Reading a nanobody interface, mutation by mutation

The starting design is a 117-residue nanobody modelled against a probable inosine/xanthosine triphosphatase.

Target sequence: MQIQVGSQNPTKIQAVKEMFPNIDVIGVQAESGVSAQPFSDEETKLGAITRAKYCAMNNPYTIGVGLEGGVMYIDNELYLCNWGALVTPENDIITASGARIKIPNDVEEGLLKNIELGELMDTYAEKKDVSKKEGAIGIFTNQLITRKEMFRHVVTLLKGQWMLLNSNNH

Starting nanobody: EVQLVESGGGLVQPGGSLTLSCAASGFNFSSYTMAWYRQAPGKKRELVAYITTRGHINYMKSVKGRFTISRDNAKNSVYLQMNSLRAEDTAVYYCAAFSISYDELYWGQGTLVTVSS

Predicted complex (target, then binder):
Amino acid sequence: MQIQVGSQNPTKIQAVKEMFPNIDVIGVQAESGVSAQPFSDEETKLGAITRAKYCAMNNPYTIGVGLEGGVMYIDNELYLCNWGALVTPENDIITASGARIKIPNDVEEGLLKNIELGELMDTYAEKKDVSKKEGAIGIFTNQLITRKEMFRHVVTLLKGQWMLLNSNNH
Amino acid sequence: EVQLVESGGGLVQPGGSLTLSCAASGFNFSSYTMAWYRQAPGKKRELVAYITTRGHINYMKSVKGRFTISRDNAKNSVYLQMNSLRAEDTAVYYCAAFSISYDELYWGQGTLVTVSS
Repeated sequence: MQIQVGSQNPTKIQAVKEMFPNIDVIGVQAESGVSAQPFSDEETKLGAITRAKYCAMNNPYTIGVGLEGGVMYIDNELYLCNWGALVTPENDIITASGARIKIPNDVEEGLLKNIELGELMDTYAEKKDVSKKEGAIGIFTNQLITRKEMFRHVVTLLKGQWMLLNSNNH
Repeated sequence: EVQLVESGGGLVQPGGSLTLSCAASGFNFSSYTMAWYRQAPGKKRELVAYITTRGHINYMKSVKGRFTISRDNAKNSVYLQMNSLRAEDTAVYYCAAFSISYDELYWGQGTLVTVSS
């Protein structure tokens, strides 16, 4: 048995490996079935589920994990969001959402002009003379939160829910 | 102390049948996925079959249709019925109990199956 992460991003793969130390974890390319920049909780969650299901369907011995980043509006304010999904050996779908942080108005303006968040973060980091190493989450938290920590928190939520599902007589 | 004790290995001719048993103790058997693994000389240990707590079953491709995994929670036992045995099925067979969500994996000592004419 193995876990497949529906991404080849090393940081996502490592976050999952840290939470599941006794099973083989590999990254695979998986399509999200959603836009490159999801613009709602619902679209972002669907992307995570789609990646997890793709991994689980490709091999009968595979547990699927999907991690998807996006943005979403709360009260006309734009926030960063991220979602995870896990497909169990019994084909249950477990989902969770992690950190949310407000996106500055000038970054929002760029997103509405169809500029991808990654490009906007490169520009924002140069303008503010700060590190872009950890992407949006690092820039907006002054490097207090790393990308790996952001992903691992979602994986922790997925694992905890799965442990609870299996908690009877453990 | 967790214990998994395999039995039923032996020498059998090609096309023959064998039933492996694994008796478990020291944990709540009904809460663990049970599996059979095998390891041939000079090869990696490989998953043969598993059966989950809710009875979902999977087999490796080369044994599907020939092998049947089952469990008896009242007897704390898992079984592997092996039919139409081939020379390539020769290996040490291991019982395993695991919970991926709880990071738990337990192994038996193994039982040798030899398929030879």

Numbering runs sequentially along each chain, without an antibody scheme. In the binder's CDR3 loop, I100 nestles among target M1, F20, I23, I63 and W162, while S101, Y102 and D103 meet the target helix carrying K159, M163 and N166. CDR2 lies against target P60, Y61, E90 and D92, and CDR1 reaches target N169. All structures and binding effects here are computed estimates that await experimental confirmation. Each round mutates the working design, meaning the best so far, which only a better variant replaces.

Round 1. Problem: True or false: with N to T at position 28, Y to T at 102 and D to L at 103, predicted binding falls below the working design's. Solution: True, far below, and no reliable pose emerges. The original side chains hydrogen-bond to the target backbone at N169 and M163 and form a salt bridge with target K159. Threonine may lack the reach, and leucine has no charge to offer.

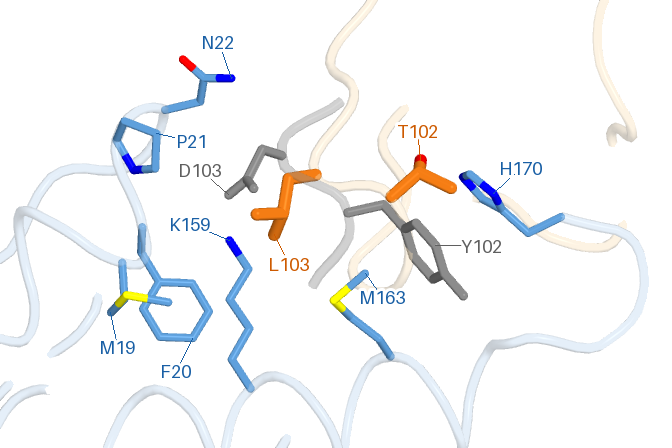
Binder D to L at 103 and Y to T at 102 are overlaid on the earlier pose, old side chains gray and new orange, with target residues including P21, K159 and M163 in blue. Dashes in these pictures mark polar contacts in a single prediction; the text follows the consensus of the predictions, so the two can differ.

Round 2. Problem: Would H to Y at position 56, Y to W at 59 and S to L at 101 be expected to raise or lower binding? Solution: Lower it sharply, most likely. In the working design, H56 rests on target E90, the backbone of Y59 bonds to target Y61, and S101 bonds to target N166. Every replacement is larger, but without a dependable pose the cause stays unclear.

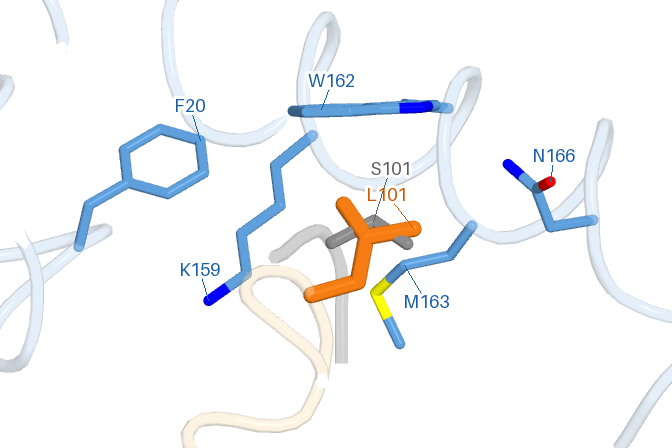
Binder S to L at 101, beside target W162, M163 and N166.

Round 3. Problem: N to T at position 28, Y to R at 102 and D to H at 103: good idea or bad idea for binding? Solution: Bad idea; predicted binding drops steeply, and the binder's placement becomes uncertain. Removing an acid and adding arginine near target K159 may turn attraction into repulsion, though the bond from binder N28 to target N169 is also at stake.

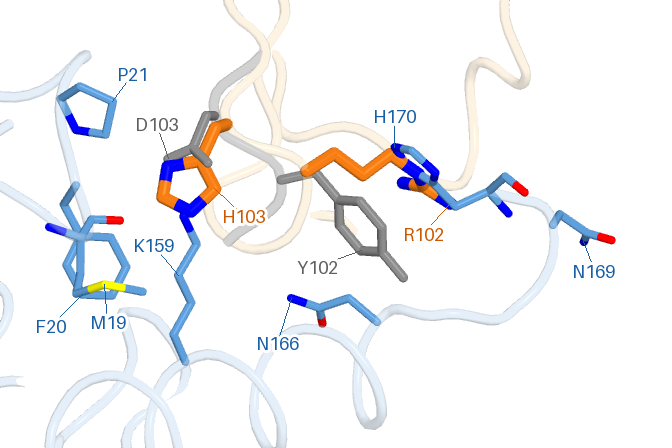
Binder D to H at 103 and Y to R at 102, overlaid on the earlier pose near target P21, K159 and H170.

Round 4. Problem: Label T to V at position 52, S to R at 101 and E to R at 104 as gain, loss or neutral. Solution: A large predicted loss, with no settled pose. Binder T52 originally touches target E90, S101 sits against target W162 and M163, and E104 bonds to target H170. Arginine plausibly brings unwelcome charge to that nonpolar helix face, and it cannot accept a hydrogen bond as glutamate does.

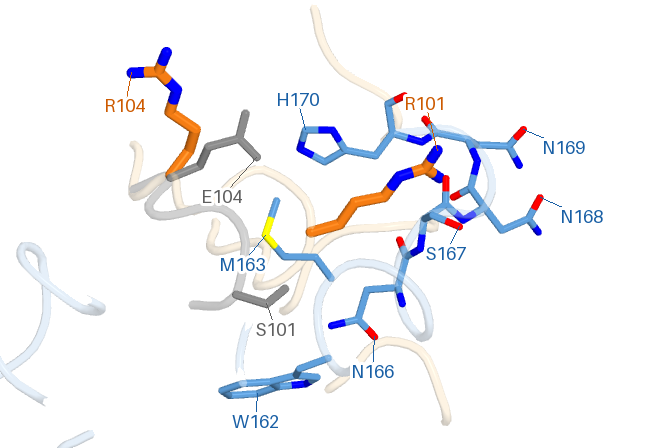
Binder S to R at 101 and E to R at 104, overlaid on the earlier pose near target W162, M163 and H170.

Round 5. Problem: What do T to S at position 52, S to L at 101 and Y to R at 102 do to affinity? Solution: They lower predicted affinity greatly, leaving no trustworthy pose. Binder Y102 lies against target M163, N166 and H170, and flexible arginine may replace its ring poorly. The accompanying mutations, beside target E90 and W162, could also contribute.

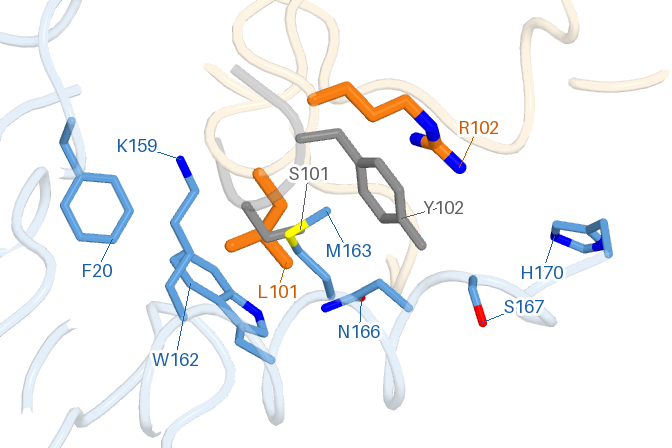
Binder S to L at 101 and Y to R at 102, with target W162, M163 and H170.

Round 6. Problem: True or false: with S to I at position 31, T to V at 53 and R to L at 54, the binder is predicted to bind less well. Solution: True, much less well, and it finds no convincing position. Binder S31 and T53 only graze the target, whereas R54 leans on target E90 and pairs with target D92. Losing a positive charge at this acidic patch is a plausible cause.

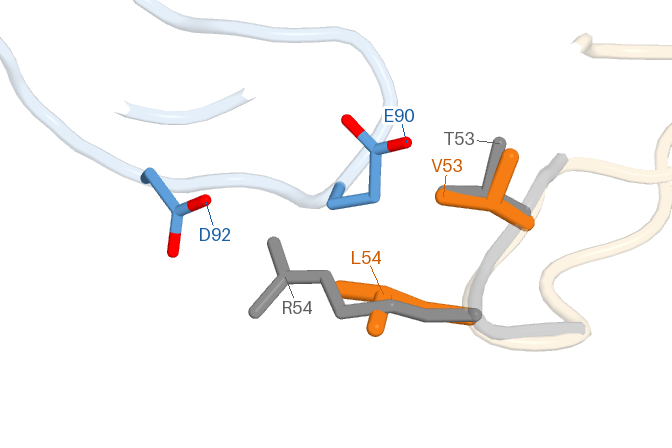
Binder R to L at 54 and T to V at 53, overlaid on the earlier pose near target E90 and D92.

Round 7. Problem: Relative to the working design, should T to S at position 52, H to F at 56 and S to L at 101 raise or lower binding? Solution: Lower it greatly, by prediction. Binder T52 and H56 both touch target E90, so trimming one and removing the other's polarity may loosen that contact. Leucine also lacks serine's hydroxyl for target N166. The new pose is too uncertain to separate these effects.

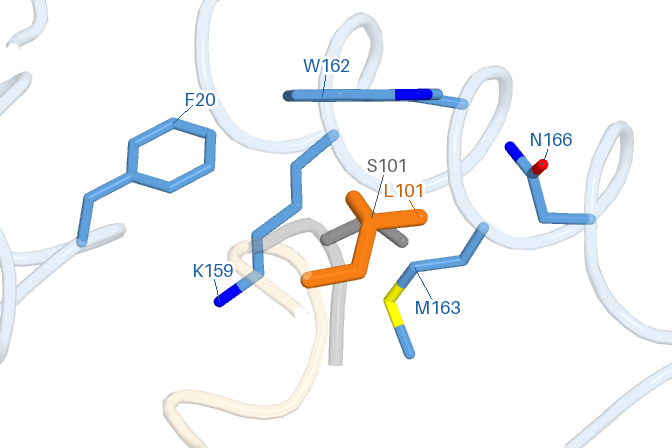
Binder S to L at 101, near target F20, W162 and N166.

Round 8. Problem: F to A at position 98, I to Y at 100 and D to F at 103: good idea or bad? Solution: Bad idea; modelled binding falls heavily, with no clear docking. Binder F98 originally touches target M1, I100 fills a hydrophobic hollow, and D103 pairs with target K159. Tyrosine may be too long and polar for that hollow, although it is not tested alone.

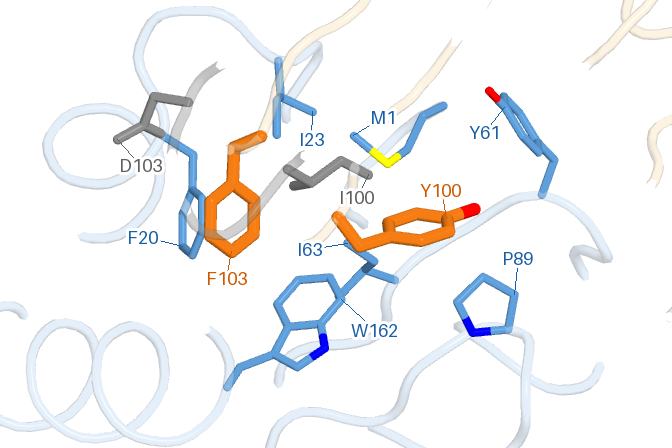
Binder I to Y at 100 and D to F at 103, with target F20, I23, I63 and W162.

Round 9. Problem: Is the variant with I to Y at position 100, Y to Q at 102 and D to E at 103 a gain, a loss or neutral? Solution: A large computed loss, again lacking a reliable pose. Glutamate keeps the charge facing target K159, so suspicion falls more on crowding at binder position 100 and the missing ring against target M163.

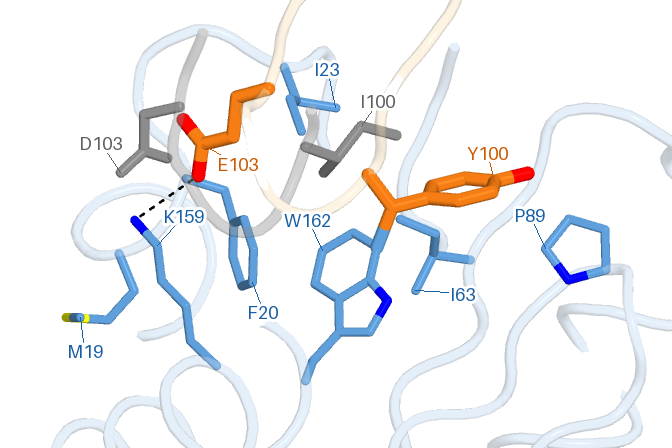
Binder I to Y at 100 and D to E at 103, with target I23, K159 and W162.

Round 10. Problem: What do F to G at position 98, S to L at 101 and D to L at 103 do to affinity? Solution: Nothing meaningful; predicted affinity holds about steady. The pose shifts, placing binder L101 against target W162 and N166, and L103 against target N22 and I23, without the K159 salt bridge. The backbones of binder G98 and T33 bond to target Y61, while binder L47 trades target M1 and Y61 for P60. New contacts apparently offset lost ones, so these leucines can be accommodated in some settings. The start remains the working design.

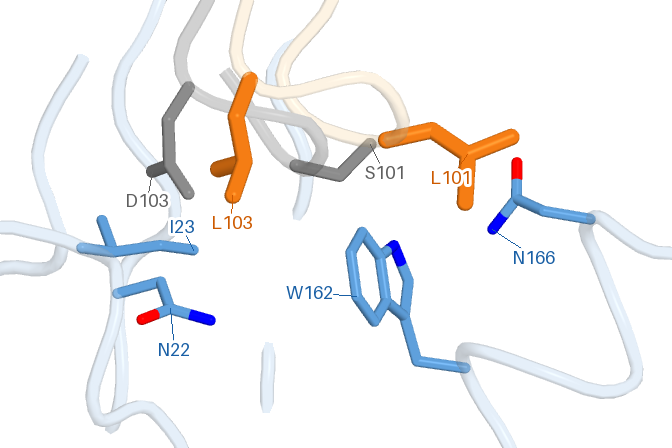
Binder D to L at 103 and S to L at 101 near target N22, I23, W162 and N166, with the old binder overlaid on the new pose.

Round 11. Problem: True or false: S to T at position 31, N to E at 58 and S to K at 101 weaken predicted binding. Solution: True, severely, and no credible pose remains. Binder N58 originally rests on target P60 and Y61, and S101 on target W162 and M163. Burying charges against these largely nonpolar surfaces is probably costly.

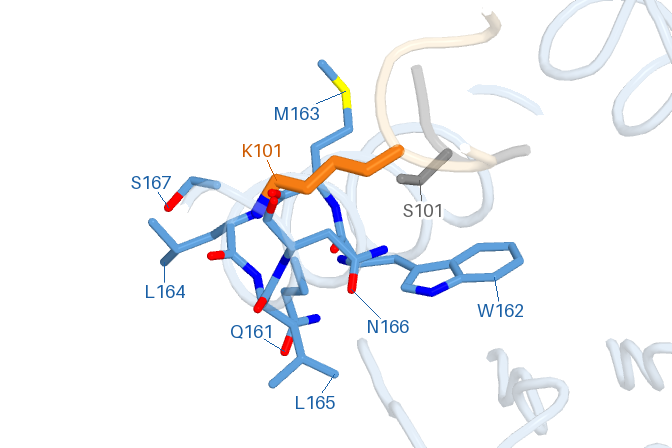
Binder S to K at 101, overlaid on the earlier pose near target W162, M163 and N166.

Round 12. Problem: Would Y to M at position 50, Y to M at 102 and D to N at 103 be expected to raise or lower binding? Solution: Lower it by a wide margin, most likely, with the placement unresolved. The binder tyrosines supply both packing and hydrogen bonds to the target backbone at P60 and M163. Methionine probably cannot do both jobs, and asparagine gives up the salt bridge to target K159.

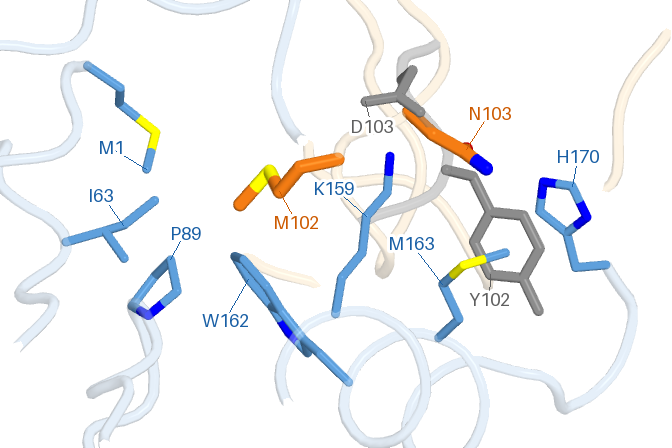
Binder D to N at 103 and Y to M at 102, overlaid on the earlier pose near target K159, M163 and H170.

Round 13. Problem: T to Q at position 53, F to A at 98 and S to A at 101: good idea or bad? Solution: Good idea; predicted affinity rises, and this becomes the working design. Where binder T53 only brushes target E90, the longer Q53 hydrogen-bonds to target N166. A101 gives up serine's bond to that residue but stays against target W162 and M163, which should suit a methyl group. Binder Y32 gains a bond to target H170, and D103 gains contact with target F20 while losing its salt bridge. Binder A98 and I100 lose steady contact with target M1, and I100 with F20. No single mutation can claim the improvement.

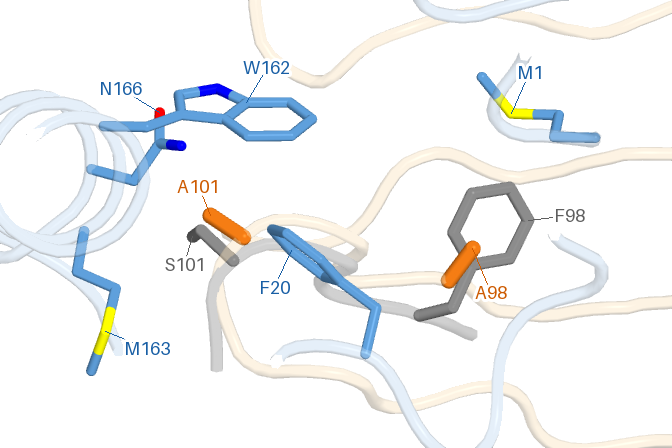
Binder S to A at 101 and F to A at 98, with target M1, W162 and M163.

Round 14. Problem: Label H to L at position 56, Y to F at 59 and L to I at 105 as gain, loss or neutral. Solution: A predicted gain, and all three carry forward. Binder L56 keeps histidine's contact with target E90 and adds target P89, whose nonpolar ring suits leucine. F59 has no lasting contact, and I105 still only skims target N22 and I23. The added packing may explain the gain, despite a lost bond from binder R54's backbone to target E90, but it is not isolated.

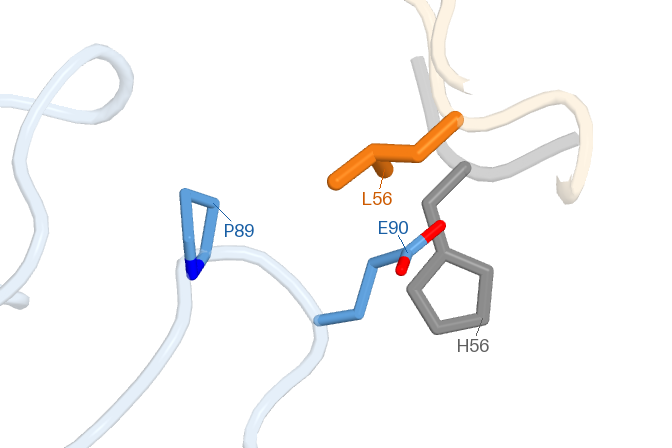
Binder H to L at 56, beside target P89 and E90.

Round 15. Problem: What do Y to A at position 32, T to I at 52 and Q to G at 53 do to affinity? Solution: They lower it drastically in the prediction, and the pose becomes unreliable. In the working design these residues hydrogen-bond to target H170, E90 and N166 respectively. None of the replacements has a polar side chain, which likely explains the drop.

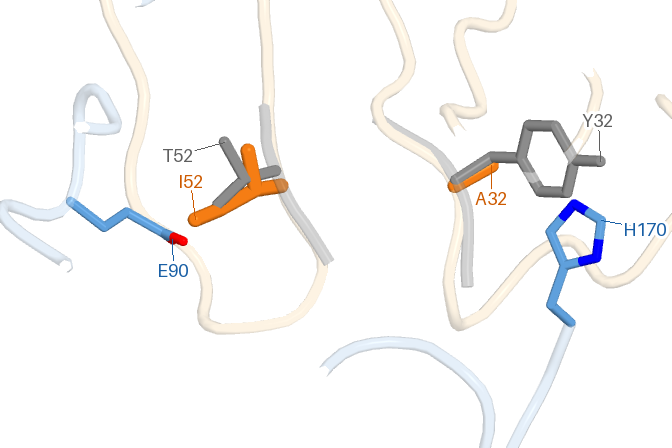
Binder T to I at 52 and Y to A at 32, overlaid on the earlier pose near target E90 and H170.

Round 16. Problem: True or false: with S to Y at position 31, R to K at 54 and F to L at 59, predicted binding falls short of the working design's. Solution: True, far short, so the variant is set aside. The pose shifts. Binder Y31 touches target N169 without serine's hydrogen bond, and binder N28 and Y32 lose their bonds to the target's tail. K54 keeps the charge but loses the salt bridges to target E90 and D92, suggesting that arginine's reach and shape matter. A new bond from binder L59's backbone to target Y61 evidently does not compensate.

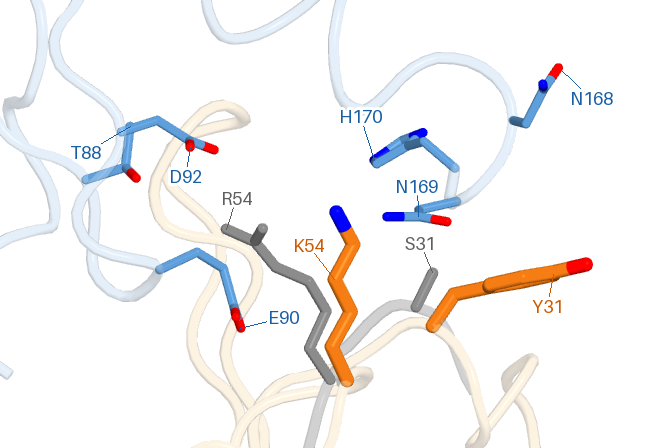
Binder S to Y at 31 and R to K at 54, with target E90, D92 and N169.

The best design overall is that of round 14, carrying Q53, L56, F59, A98, A101 and I105. Its predicted binding is far better than the start's, and its interface is modelled with moderate confidence.

Final nanobody: EVQLVESGGGLVQPGGSLTLSCAASGFNFSSYTMAWYRQAPGKKRELVAYITQRGLINFMKSVKGRFTISRDNAKNSVYLQMNSLRAEDTAVYYCAAASIAYDEIYWGQGTLVTVSS

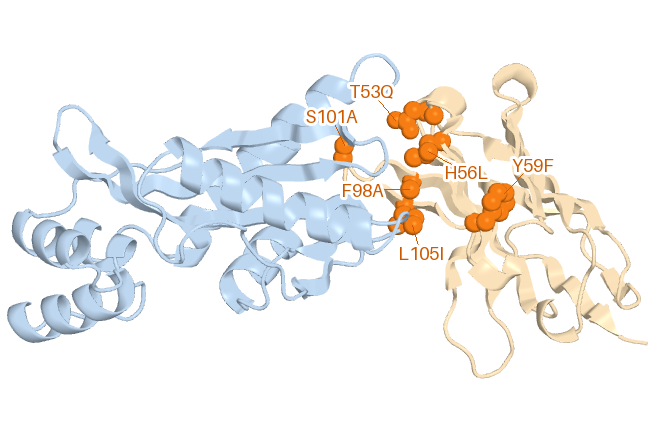
The whole final complex, with the target pale blue, the binder pale orange and side chains that differ from the start as orange spheres.

The predictions favor a hydrophobic centre ringed by polar contacts. In CDR3, that means aliphatic I100 among target M1, I3, I23, I63 and W162, small A101 against the helix, and aromatic Y102 on target M163 and H170. Binder D103 bonds to target N22, and its salt bridge appears dispensable. In CDR2, they favor T52 and R54 at the target's acidic E90 and D92 patch, nonpolar L56 on target P89, Y50 on target P60 and Y61, and the amide of Q53 reaching target N166. Binder N28, S31, Y32 and E104 supply hydrogen bonds to target N169 and H170.

The predictions disfavor tyrosine at binder position 100, positive charge at 101, and replacing T52, R54 or Y102. Because every mutation comes with others, these cautions rest on recurring patterns and remain inferences for any single position.